The target is a peptidase A2 domain-containing protein from Bacillota.

Target sequence: MKIRLENGLPIVSLRIEYRDKKIELDNVLIDTGSSNTIIDADLAGDVGIEIDPIKGKAKRMYGVGGESELCYEQPVSRLKIDSKILEEFRLQLGITRETYGFDAILGSDYFISQKSIIDYKTYSIK

Starting nanobody, numbered sequentially along the chain: QVQLVESGGGLVQAGGSLRLSCAASGSISRLAIRGWYRQAPGKQRELVAAIVGTSRAKYADSVKGRFTLSRDNAKNTVYLQMNSLKPEDTAVYYCNVQTLDDYWGQGTQVTVSS

In silico complex, binder last:
């Protein structure tokens, strides 16, 4: 992934694949200050990832100024992000586009699980 | 804060129909999971039907094809249309909104006589 700085924030473009559908997300925030990865619920729905009324669990996500946002956390099997396949991943789904203007937020759970290197010298994630 | 008011329960003969309504007061996220649970005497509370935003409703296997969950956003209300009722559908039916706080209605009794 290539990192762009937008208003001093690290932004990437990435591809999501699920059940033979795929979408490109162009406005994804890299946020190691977040323990959880969240994809915009409407964009996730476009690739067939819908909030599951049975398995989904309401979770609190904190925004700027300490305000909380409702999201739903659920297991998602075989989620592909660029070249990386997440066999079982606890994904959060929320209204990040309306709330923050991001298509998704990659959190520490993704980077730890993928053993990623966030490199600000080369502006890349390896 | 959200308050939920159920209505539409009652006594009906097997094969009959009832329509349950759940009106909500207060602001609810468009992502909120809304639905119906039921509890028969001596049984655990079980999911009947639930819906998220504009997604398709999901149903317990025991009610698929007989029950239909719908919503009216203008009235902030969710409906459960129950057709082809059976004595085993007898229970207290609870409206639920699952957000960061779990909201429940008071329950409405549905009794299906054979």

All structures and effects described here were predicted by computation and judged at the binding interface, not measured.

The first mutant combined S29W, R30K and V52K. In the starting nanobody, S29 grazed the target's L70, R30 formed salt bridges with its D42 and E98, and V52 rested against its I51. Predicted affinity was far lower, and the starting design remained the baseline. The complex could not be modelled reliably, so I can only guess that lysine bridged the acids less well or was unwelcome beside I51.

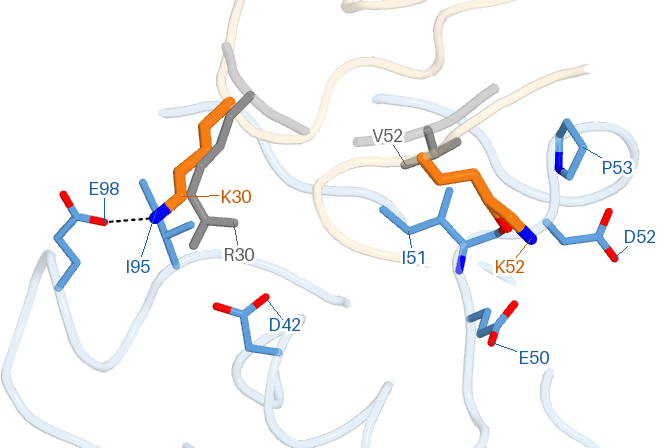
V52K and R30K near target I51, D42 and E98, with old side chains gray, new ones orange and target residues blue. Dashes in these pictures mark polar contacts in a single prediction; the discussion ignores those that don't recur across predictions.

Next came A32Y in CDR1 and L100S in CDR3. The alanine had brushed target Y72, while the leucine lay against target K59, R60 and L70. This pair was predicted to be severely damaging and gave no trustworthy binding mode. Serine may have surrendered nonpolar contact, or tyrosine may have crowded the interface.

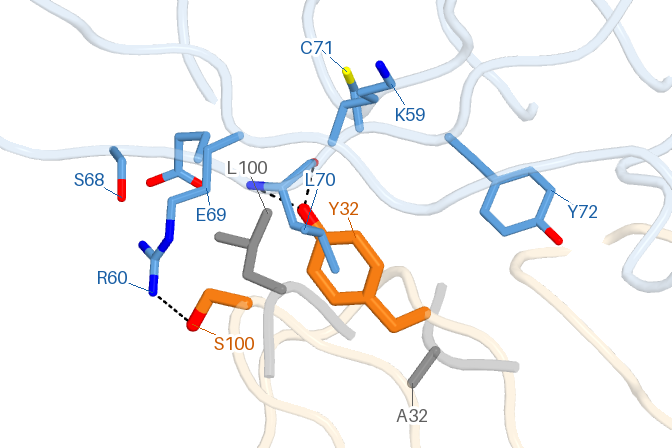
L100S and A32Y with target K59, R60, L70 and Y72.

In S55G, Q98R and D101G, the old serine had skimmed target E50, the glutamine had a backbone hydrogen bond with target Y72, and the aspartate had no lasting partner. The set was predicted to be tolerated, with essentially no change, and was not kept. R98 retained the Y72 bond and added one to the backbone of target P53, but that extra contact brought no evident net gain.

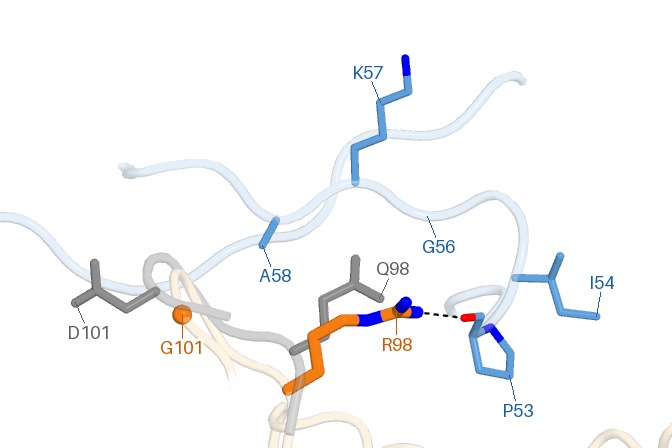
Q98R and D101G beside target P53, I54 and G56.

L31F, A50F and L100A resized three nonpolar side chains. L31 had nestled against the target's Y72, G94 and I95, A50 against its P53, and L100 against its K59, R60 and L70. The mutant was predicted to bind far more weakly. Without a dependable structure, crowding by the phenylalanines and lost packing at binder position 100 were both plausible causes.

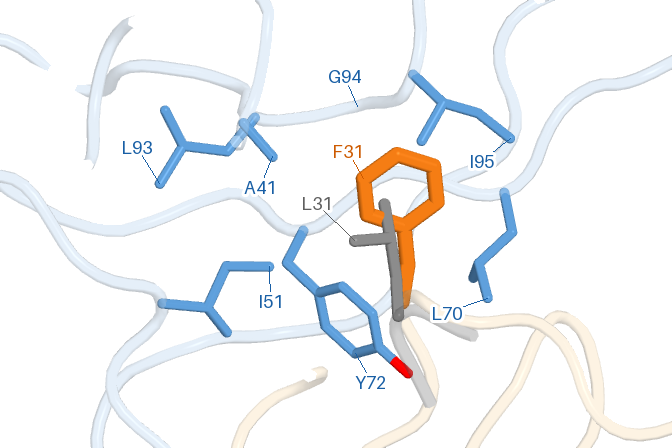
L31F, laid onto the earlier design's pose, among target Y72, G94 and I95.

R30K, Q98V and L100D altered the arginine bridging target D42 and E98, the glutamine bonded to target Y72, and the leucine over target K59, R60 and L70. Together they were predicted to destabilize the complex greatly, and the nanobody could not be placed with confidence. Aspartate might seem suited to those basic neighbours, but any attraction evidently failed to offset the combined losses.

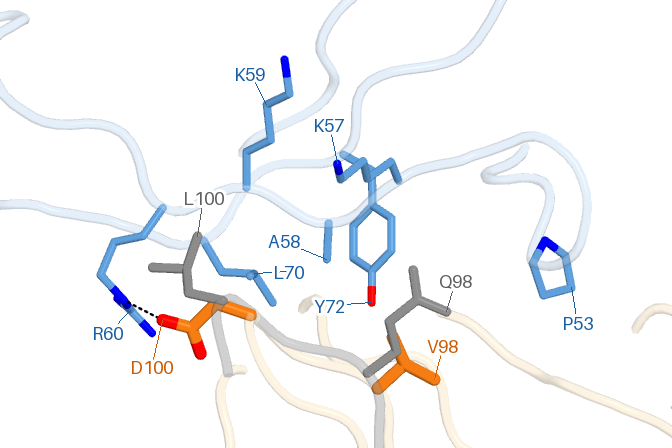
L100D and Q98V near target K59, R60, L70 and Y72.

V52L and L100I were conservative mutations, at the valine touching target I51 and the leucine touching target K59, R60 and L70. Predicted affinity was lower. L52 now reached the target's Y72 and L93 as well, while I100 gained its A58 and lost R60. Branching nearer the backbone may have suited position 100 poorly, though the contacts offered no clear explanation.

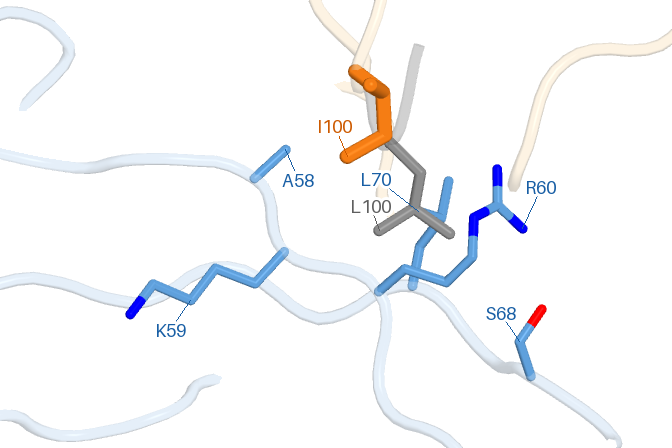
L100I against target A58, K59, R60 and L70.

Another mutant carried R30N, A50K and L100N, replacing the binder's partners for target D42 and E98, for P53, and for the patch around L70. It was predicted to bind much more weakly, with no credible docked arrangement. Asparagine cannot form salt bridges or pack like leucine, and lysine needs more room than alanine, so each mutation could have contributed.

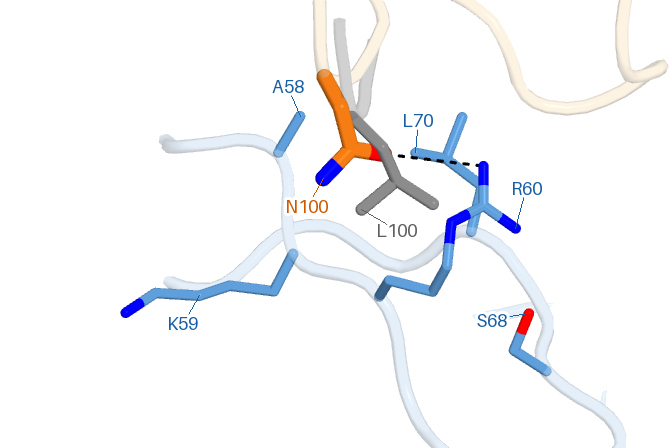
L100N with target K59, R60 and L70.

T54R and A57P changed CDR2 residues with no persistent target contact, and came with Q98R at the glutamine bonded to target Y72. This mutant was predicted to bind more tightly and became the baseline. R54 leaned on target D42 and formed salt bridges with it and D46, while R98 traded the Y72 bond for hydrogen bonds to the backbone of target P53 and I54. P57 made no steady contact. Elsewhere, binder R30 gained target I95, and binder I33 lost its I51 contact and Y72 hydrogen bond. Since Q98R had appeared in a neutral set, I suspect the new charge pairing mattered, although this mutant did not isolate it.

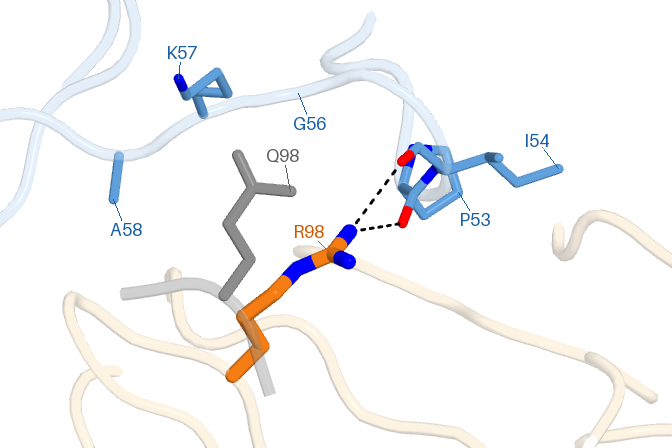
Q98R alongside target P53, I54 and G56.

On that baseline, R30K, R54Y and R98S replaced three arginines. R30 had been bridging the target's D40, D42 and E98, R54 its D42 and D46, and R98 bonding to its P53 and I54 backbone. Predicted affinity fell sharply. K30 kept D42 and E98 but missed D40, Y54 touched D42 without a salt bridge, and S98 returned to the backbone bond with target Y72. The thinner polar network was the likely cause.

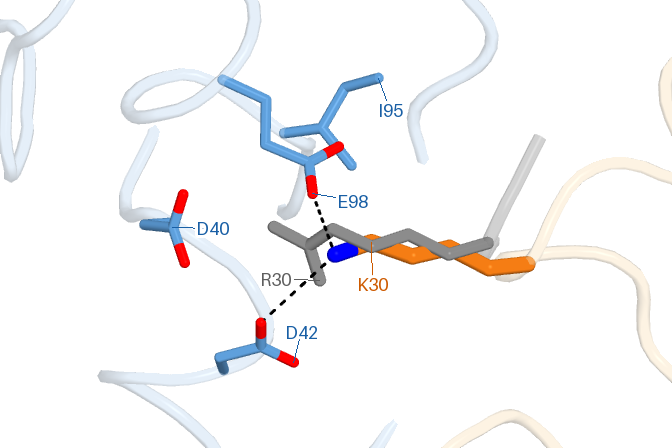
R30K facing target D40, D42, I95 and E98.

R30S, V52I and T99H involved the same acid-bound arginine, the valine against target I51 and P53, and the threonine against target L70. The combination was predicted to be very damaging. No reliable geometry emerged, but serine has neither the charge nor the reach to replace arginine, which may explain part of the loss.

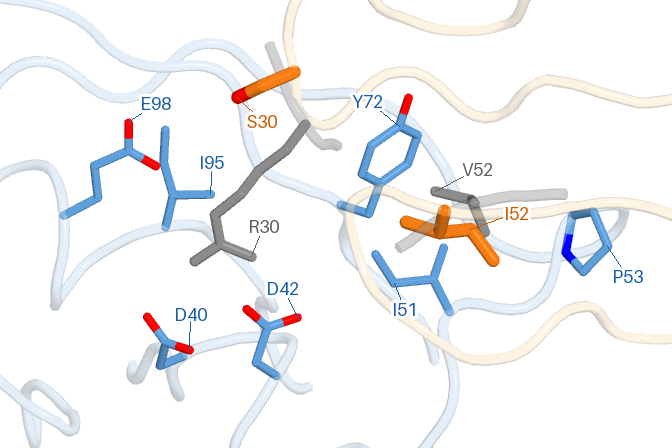
R30S and V52I with target D40, D42, E98, I51 and P53.

R30H, R54L and R98S revisited the arginines holding the target's acidic patch and its P53 and I54 backbone. Binding was predicted to be far weaker, and the nanobody's position was uncertain. Histidine is mostly neutral and leucine nonpolar, so the target's carboxylates probably lost their counter-charges.

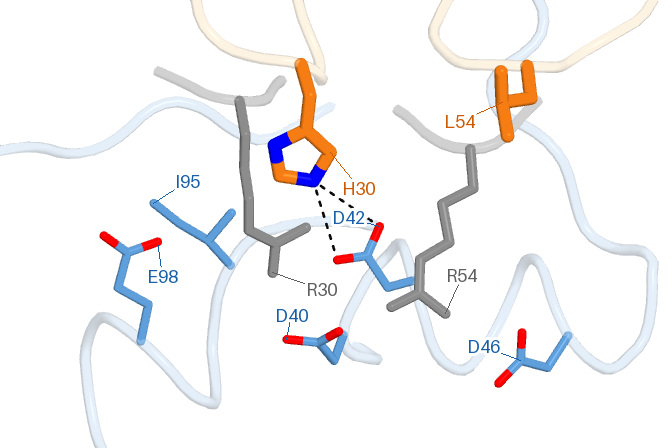
R30H and R54L near target D40, D42, D46 and E98.

A50G removed the methyl group resting on target P53, and R54T reverted the arginine paired with target D42 and D46. The pair was predicted to destabilize the complex. G50 only grazed P53, and T54 had no stable partner. This supported a role for R54, though the missing methyl could also have been responsible.

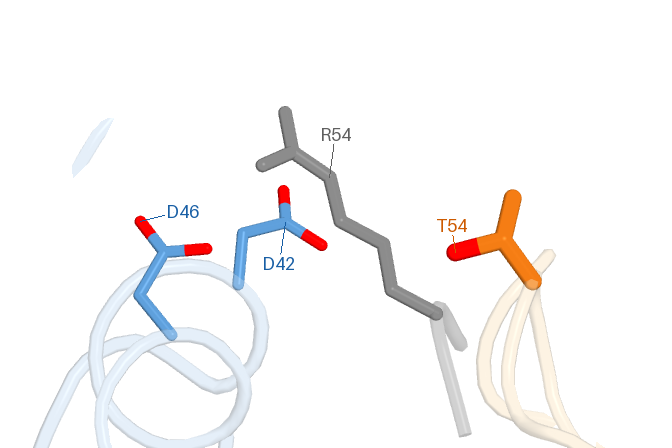
R54T opposite target D42 and D46.

R30N, L31T and I33L all lay in CDR1. Next to the salt-bridging R30, L31 had contacted target A41, L70, Y72, G94 and I95, with a backbone hydrogen bond to Y72, and I33 had touched target P53 and Y72. Predicted affinity was much lower. The nanobody shifted: N30 had no steady partner, T31 lay against target E69, L70 and I95, and L33 met target I51 and Y72. Binder L47 also left target I54. CDR1 seemed to set the register of the whole interface.

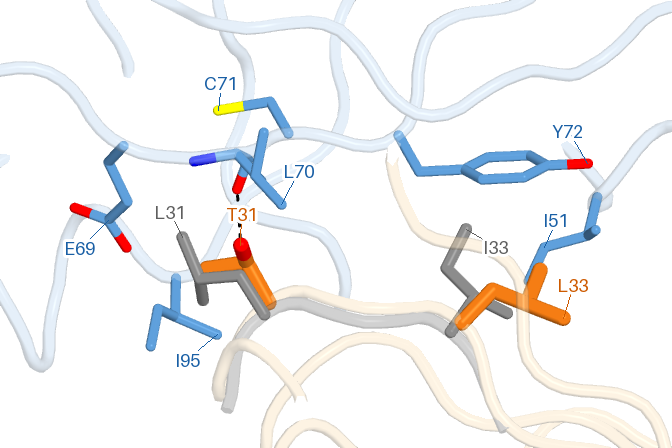
L31T and I33L near target I51, L70, Y72 and I95, with the old binder laid onto the new pose.

R30Y, G53I and R54M changed both arginines on the acidic patch and a glycine that skimmed target D42. The mutant was predicted to bind more weakly. Y30 kept only target I95, M54 touched target D42, and I53 found no lasting contact. The lost salt bridges probably explained the decline, but not why it was milder than in other R30 mutants.

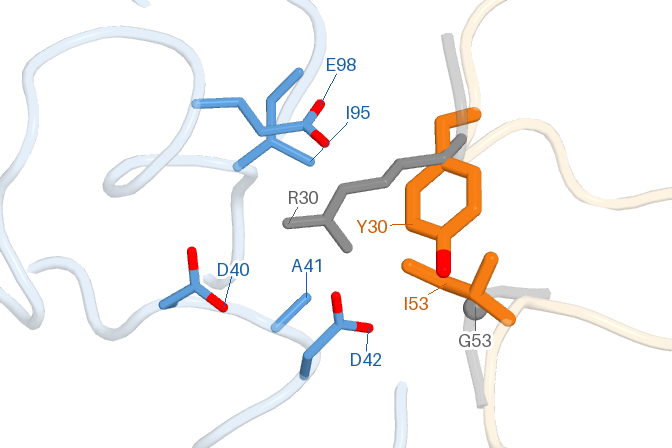
R30Y and G53I with target D40, D42, I95 and E98.

S29K, L31P and A32V replaced a serine against target L70, the leucine seated at target Y72, and an alanine just reaching L70. They were predicted to destabilize the complex severely. The nanobody moved, leaving K29 and P31 without steady contacts and parting R30 from target D42 and E98, although V32 gained target A58, L70, C71 and Y72. Proline lacks both leucine's reach and a backbone NH, which may have unseated the loop.

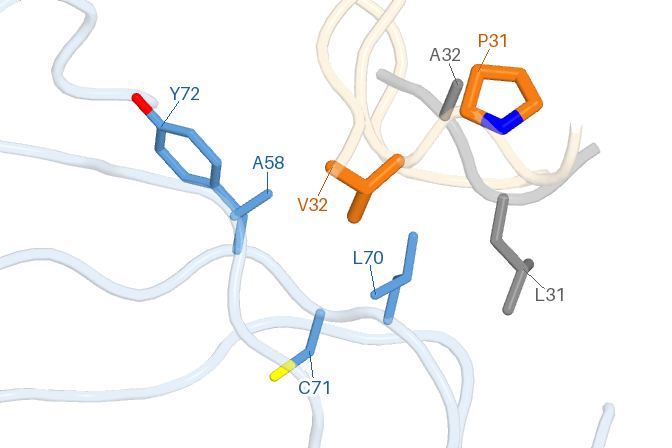
L31P and A32V near target A58, L70, C71 and Y72, with the old binder laid onto the new pose.

S29F and R56T changed that same serine on target L70 and a CDR2 arginine in glancing contact with target E50. The pair was predicted to be advantageous and became the baseline. F29 spanned target L70 and I95, while T56 still only brushed E50. Binder I33 gained target G56, and binder T99 lost L70. An aromatic ring covering nonpolar side chains seemed the likeliest benefit, though neither mutation was tested alone, and tryptophan there had not rescued the mutant carrying R30K and V52K.

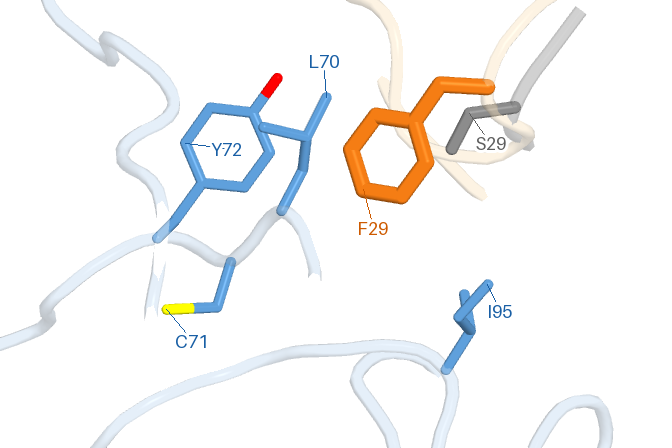
S29F beside target L70, Y72 and I95.

L31K and I33F altered the leucine among target A41, Y72, G94 and I95 and the isoleucine against target P53, G56 and Y72. Predicted affinity dropped steeply, and no convincing complex was obtained. Placing a charge in the leucine's largely nonpolar site was probably costly, and phenylalanine may have been too bulky next door.

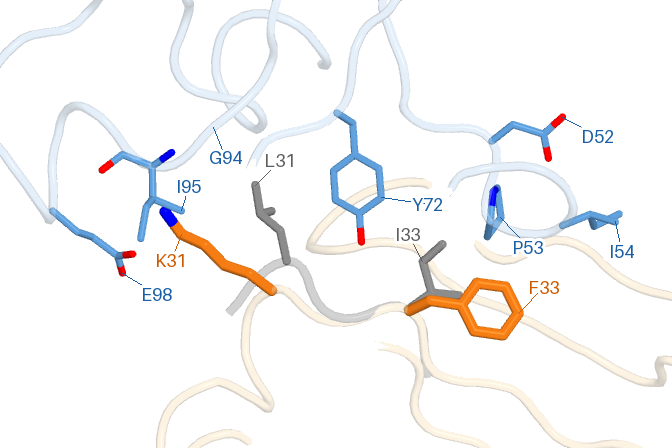
L31K and I33F, laid onto the earlier design's pose, with target P53, Y72, G94 and I95.

K58I, R98H and L100E replaced the lysine lying along target P53 and I54, the arginine bonded to the backbone of target P53, I54 and G56, and the leucine on target K59 and L70. This mutant was predicted to bind more weakly and was not kept. I58 preserved the lysine's contacts, H98 moved to target A58 and Y72, and E100 formed a salt bridge with target R60. Binder L31 lost A41, G94 and its hydrogen bond to Y72, while binder I33 regained such a bond. The new salt bridge apparently did not repay the lost loop bonds and packing.

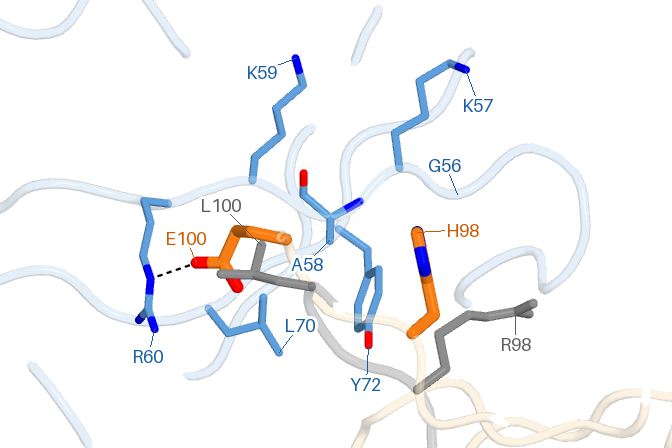
R98H and L100E with target A58, R60, L70 and Y72.

The best design overall carried S29F, T54R, R56T, A57P and Q98R. It was predicted to bind far more tightly than the starting nanobody, with moderate confidence in the modelled interface.

Final sequence: QVQLVESGGGLVQAGGSLRLSCAASGSIFRLAIRGWYRQAPGKQRELVAAIVGRSTPKYADSVKGRFTLSRDNAKNTVYLQMNSLKPEDTAVYYCNVRTLDDYWGQGTQVTVSS

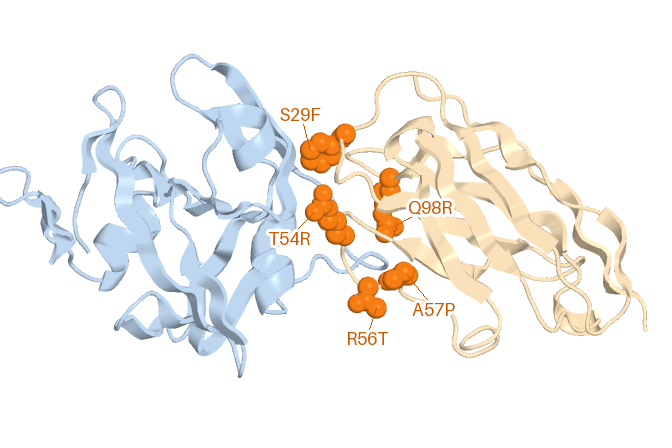
The final complex, with the target pale blue, the binder pale orange and side chains that differ from the start as orange spheres.

For this target, the predictions favored long, positive side chains facing its acidic patch: binder R30 against D40, D42 and E98, and binder R54 against D42. Every mutant that replaced R30 lost predicted affinity, even with lysine, though all carried other mutations. They also favored a hydrophobic CDR1, with F29 over the target's L70 and I95, L31 against its Y72, G94 and I95, and I33 between its P53 and Y72.

Around the target's P53 and I54 loop, the preferred binder offered R98 for hydrogen bonds to the backbone, a small A50, and packing from L47, V52 and K58, while its L100 covered target K59 and L70. The predictions argued against neutralizing binder positions 30 and 54, putting charge, polarity, proline or extra bulk at 31, enlarging 50, or replacing leucine at 100. Because mutations always came in groups, each of these preferences remains an inference.